The target is dTDP-4-dehydrorhamnose reductase from Flavobacteriaceae.

Target sequence: MKSVLITGAGGQLGMCLQKIAKNHKQLKLIFKTEADLDITSKSAVEETFAHYQPDYCINCAAYTNVEEAENAKEKAFKINEKAVENIANACIQQKSVLIHISTDYVFNGDSDKPYKETDLPNPINIYGASKLAGEKVVQEKLERYFIFRTAWLYSEFGHNFFNTMLKKAEEKDVVLKITTAQKGTPTNANDLASAILETIDSGSKKYGLYHFSNAGEATWYSFAKEIFSNAKKLDKVNLIASNAYKTKAKRPVNSVLSKEKIKKNLNIAIIDWQESLKSLQQN

Starting minibinder sequence: MKRDEYLRKGRDKGFKIYERKEYYELLKDDGWDLPYQLFAYFDENNELEKVKIYVEFVPKWSYL

All structures and binding effects here are computed predictions, not experimental results.

Trial 1: How does Gly10→Ala/Ser62→Asp compare with the starting binder?

Prediction: It is superior by the score and becomes the incumbent, the design on which further substitutions are made. In the binder's C-terminal loop, Asp62 keeps serine's hydrogen bonds to target Thr64 and Tyr127, adds one to Thr103 and rests against Tyr105. These gains may outweigh repulsion from nearby target Asp104. Ala10 makes no lasting contact but could stabilize its helix, so neither substitution earns sole credit.

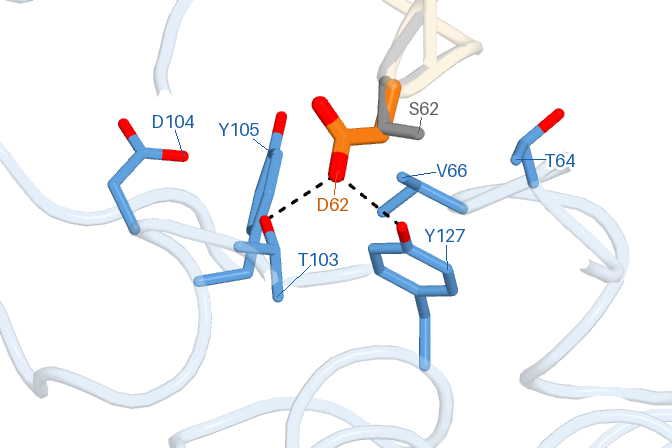
Ser62→Asp, with the old side chain gray, the new one orange, and target residues, including Thr103, Asp104, Tyr105 and Tyr127, blue. In every panel, a dashed line is a polar contact in that particular model; the text counts only contacts that most of the models share.

Trial 2: What does Tyr54→Phe/Leu64→Ala do?

Prediction: The variant is inferior by the score. On binder strand 4, Phe54 preserves tyrosine's packing against target Val175 and Lys177. The terminal Ala64 only grazes target Thr64, where leucine sits snugly, so lost nonpolar bulk is a plausible cause.

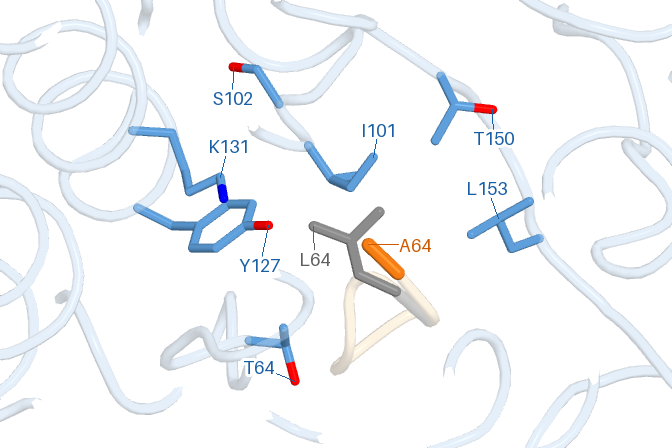
Leu64→Ala amid target Thr64, Ile101 and Leu153.

Trial 3: How does Ile53→Leu/Val58→Leu fare?

Prediction: By the score, it is far inferior. The incumbent's Ile53 lies against target Val174 and pairs its backbone with Val175, while its loop residue Val58 meets target Tyr245. The variant cannot be placed reliably, so its contacts are unknown. Both substitutions remove β-branching, which may help keep this stretch extended.

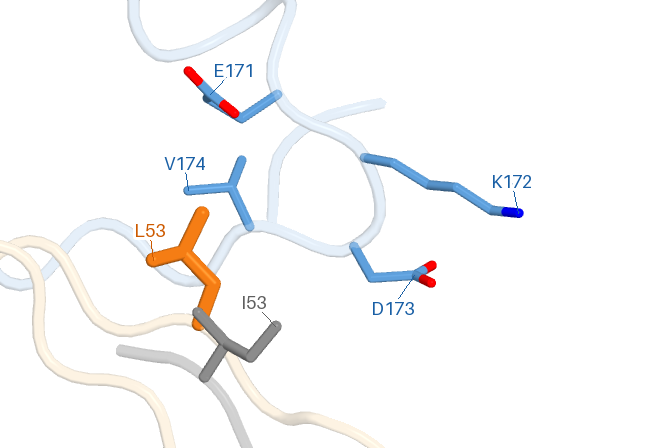
Ile53→Leu beside target residues Glu171 to Val174.

Trial 4: What follows from Ile53→Arg/Phe57→Tyr?

Prediction: This pair is far inferior by the score. The incumbent's Phe57, on strand 4, nestles among target Phe161, Ile178 and Trp220. A hydroxyl there, or a charge beside target Val174, could disturb nonpolar packing, but no dependable bound structure emerges to support either idea.

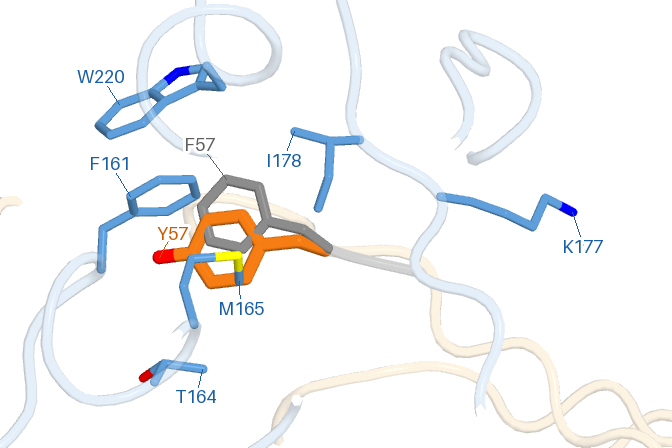
Phe57→Tyr among target Phe161, Ile178 and Trp220.

Trial 5: Where does Asp12→Glu/Lys16→Glu/Lys28→Leu stand?

Prediction: It is about level by the score, and the incumbent stays. These positions, on binder helix 1 and strands 1 and 2, have no persistent target contact before or after. Binder Pro59 regains packing against target Arg251, without evident benefit.

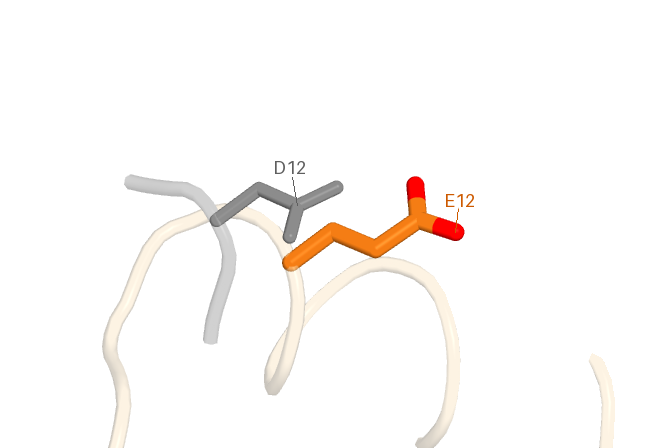
Asp12→Glu, with no target residue near enough to draw.

Trial 6: What is the effect of Trp32→Asp/Lys60→Gly/Asp62→Gln?

Prediction: The result is far inferior by the score. In the incumbent, these loop side chains meet target His159, Glu67 and the Thr103/Tyr127 site, respectively. The variant's placement is too uncertain to show which change matters, though disturbing all three sites may simply remove too much support.

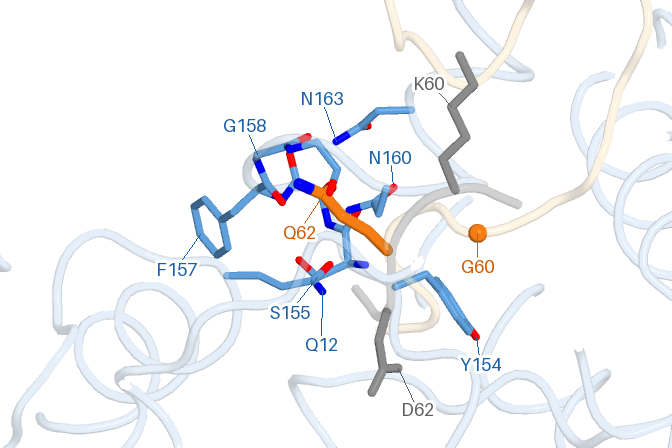
Asp62→Gln and Lys60→Gly, overlaid on the earlier design's pose, with target residues including Gln12, His159 and Asn160.

Trial 7: How does Asp12→Glu/Lys16→Glu/Pro35→Glu compare?

Prediction: Far superior by the score, it becomes the incumbent with all three substitutions. The first two also appear in the neutral trial 5, which points to Pro35→Glu, on binder strand 3. None of the three positions steadily touches the target before or after. Binder Pro59 regains target Arg251, while two hydrogen bonds and a salt bridge disappear elsewhere, so contacts do not explain the gain. Replacing proline, which lacks a backbone NH, may let the strand form more regularly.

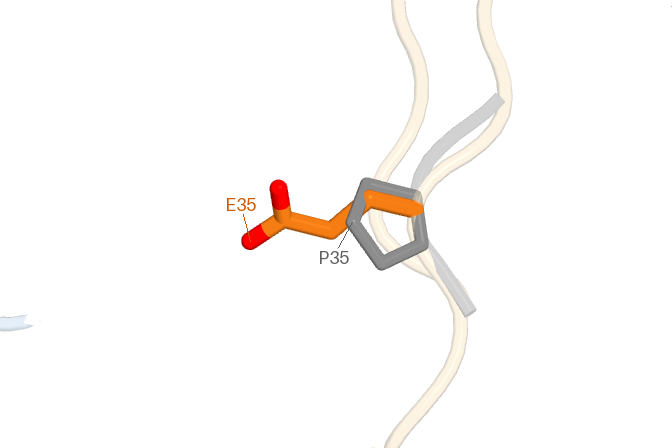
Pro35→Glu, with no target residue within drawing range.

Trial 8: What happens with Ile53→Leu/Glu56→Met/Phe57→Leu?

Prediction: The design is far inferior by the score. Along binder strand 4, Leu53 loses the packing with target Val174 and the backbone bond to Val175. Met56 gives up a hydrogen bond to target Ser242, and Leu57 trades target Trp220 for Met165. Together these changes probably loosen the strand's fit.

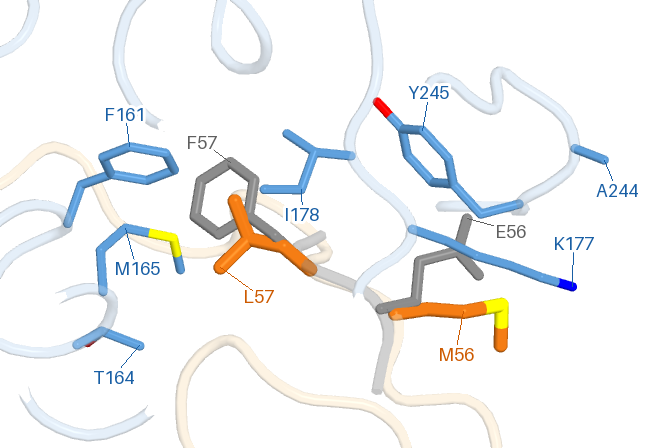
Phe57→Leu and Glu56→Met near target Phe161, Met165, Lys177 and Tyr245.

Trial 9: How does Val55→Phe/Glu56→Leu perform?

Prediction: It proves inferior by the score. Binder Phe55 keeps valine's backbone bonds but contacts target Lys168 in place of Leu176, and Leu56 cannot hydrogen-bond to target Ser242. Binder Tyr36 and Ile53 also lose their partners, although binder Asp33 gains some. The larger ring may be crowding the paired strands.

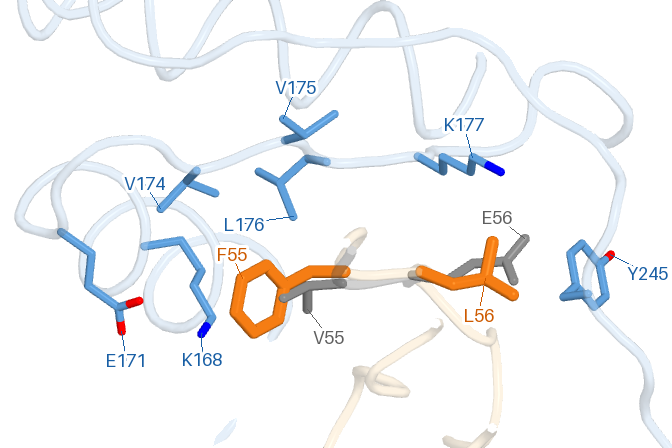
Val55→Phe and Glu56→Leu with target Lys168, Val174, Leu176 and Tyr245.

Trial 10: What comes of Ile53→Glu/Asp62→Glu/Leu64→Ala?

Prediction: By the score, the combination is inferior. Binder Glu53 retains isoleucine's contacts but brings a like charge near target Glu171, while Glu62 largely reproduces aspartate's interactions. Ala64 gains a backbone bond to target Gln12 but stops packing against target Thr64 and Ile101. Repulsion and lost packing are both reasonable suspects.

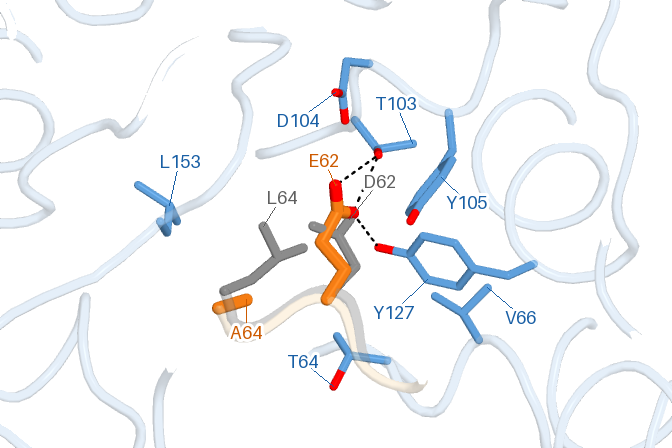
Asp62→Glu and Leu64→Ala near target Thr64, Thr103, Tyr127 and Leu153.

Trial 11: Where does Tyr54→Leu/Lys60→Pro land?

Prediction: It is far inferior to the incumbent by the score. Both positions keep their target partners, including the backbone bonds from binder residue 60 to target Val66 and Glu67, so direct contacts explain little. Consecutive prolines might strain the loop, where binder Pro59 stops packing against target Arg251, or leucine might suit the strand less well than tyrosine.

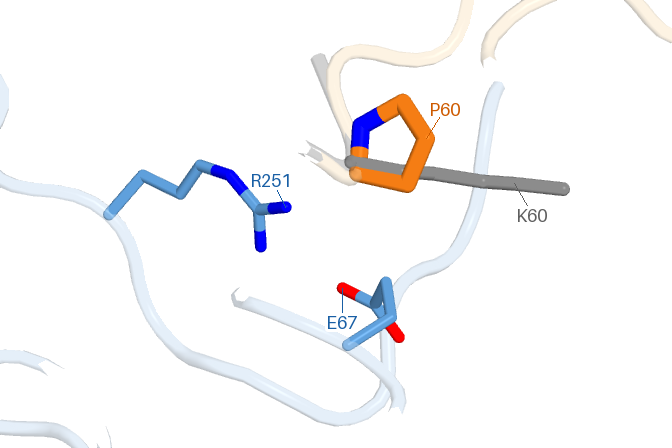
Lys60→Pro beside target Glu67 and Arg251.

Trial 12: What does Arg8→Lys/Lys60→Gly/Asp62→Gln bring?

Prediction: The outcome is inferior by the score. Binder position 8, on helix 1, has no stable contact either way. Gly60 keeps the backbone bonds but has no side chain to lay against target Glu67, and Gln62 hydrogen-bonds to target Thr103 but no longer to Tyr127. These losses may outweigh new backbone bonds from binder Leu64 to target Gln12 and Leu13.

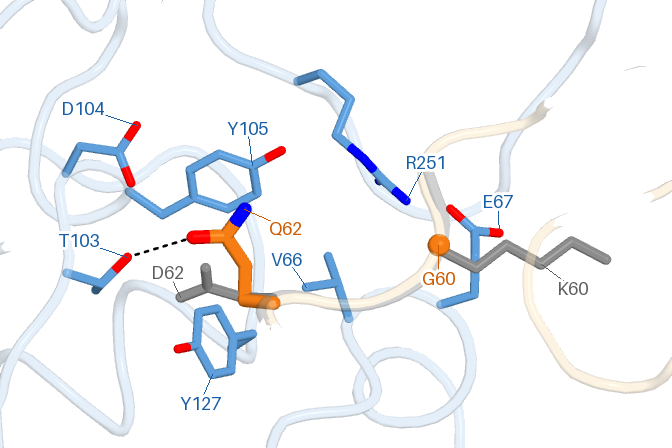
Asp62→Gln and Lys60→Gly with target Val66, Glu67, Thr103 and Tyr127.

Trial 13: How does Tyr36→Leu/Phe57→Leu/Tyr63→Phe turn out?

Prediction: This set is far inferior by the score. On binder strand 3, Leu36 forfeits tyrosine's hydrogen bond to target Lys168. Leu57 keeps phenylalanine's neighbors but may fill the space less fully, while loop residue Phe63 still lies against target His159 and Asn160. The individual effects cannot be separated.

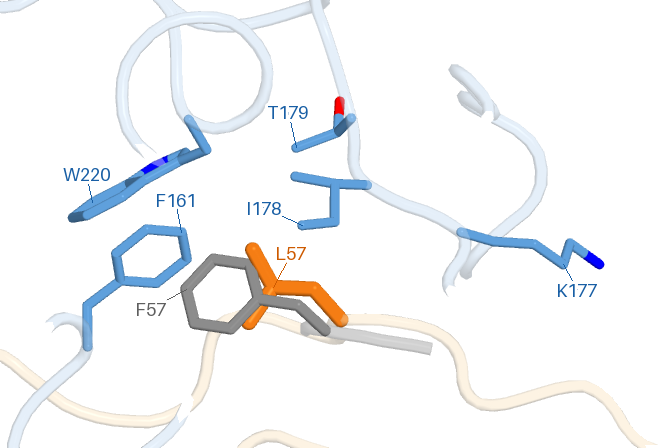
Phe57→Leu among target Phe161, Ile178 and Trp220.

Trial 14: What results from Glu16→Lys/Glu35→Pro/Asp62→Ser?

Prediction: Restoring these starting residues gives a design far inferior by the score. Binder Ser62 loses target Thr103 and Tyr105, Pro35 now touches target Tyr245, and position 16 stays out of contact. The polar interactions lost in trial 7 return without rescuing the design. This fits a benefit from Glu35 and Asp62, though it isolates neither.

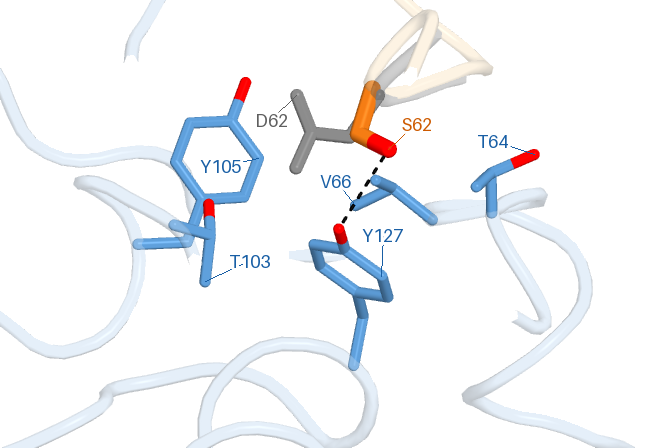
Asp62→Ser near target Thr103, Tyr105 and Tyr127.

The best design overall is the incumbent from trial 7. It carries Gly10→Ala/Asp12→Glu/Lys16→Glu/Pro35→Glu/Ser62→Asp, is far superior to the start by the score, and has a confidently predicted interface.

Final sequence: MKRDEYLRKAREKGFEIYERKEYYELLKDDGWDLEYQLFAYFDENNELEKVKIYVEFVPKWDYL

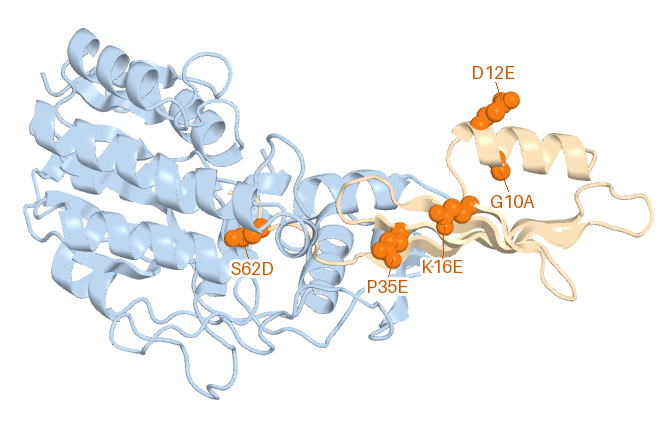
The final complex, with the target pale blue, the binder pale orange and side chains that differ from the start as orange spheres.

Against this target, the predictions favor a binder strand that pairs its backbone with target Val175 and Lys177. On the binder, that means β-branched Ile53 and Val55, Tyr54 between them, a hydrogen-bonding Glu56, and a nonpolar aromatic Phe57 for the target's Phe161/Ile178/Trp220 pocket. In the loop that follows, they favor keeping Val58 and Lys60, a short hydrogen-bond acceptor at Asp62 for target Thr103 and Tyr127, and leucine's bulk at position 64. Binder Trp32, Leu34, Tyr36, Pro59, Trp61 and Tyr63 complete the modelled interface, and glutamate is preferred to proline at position 35 despite making no steady contact.

The predictions disfavor designs that replace binder Ile53 or Phe57, enlarge Val55, make position 56 nonpolar, put glycine or proline at 60, or shorten Leu64. Each of these warnings comes from combined substitutions, so it is firmer for the combination than for any single residue.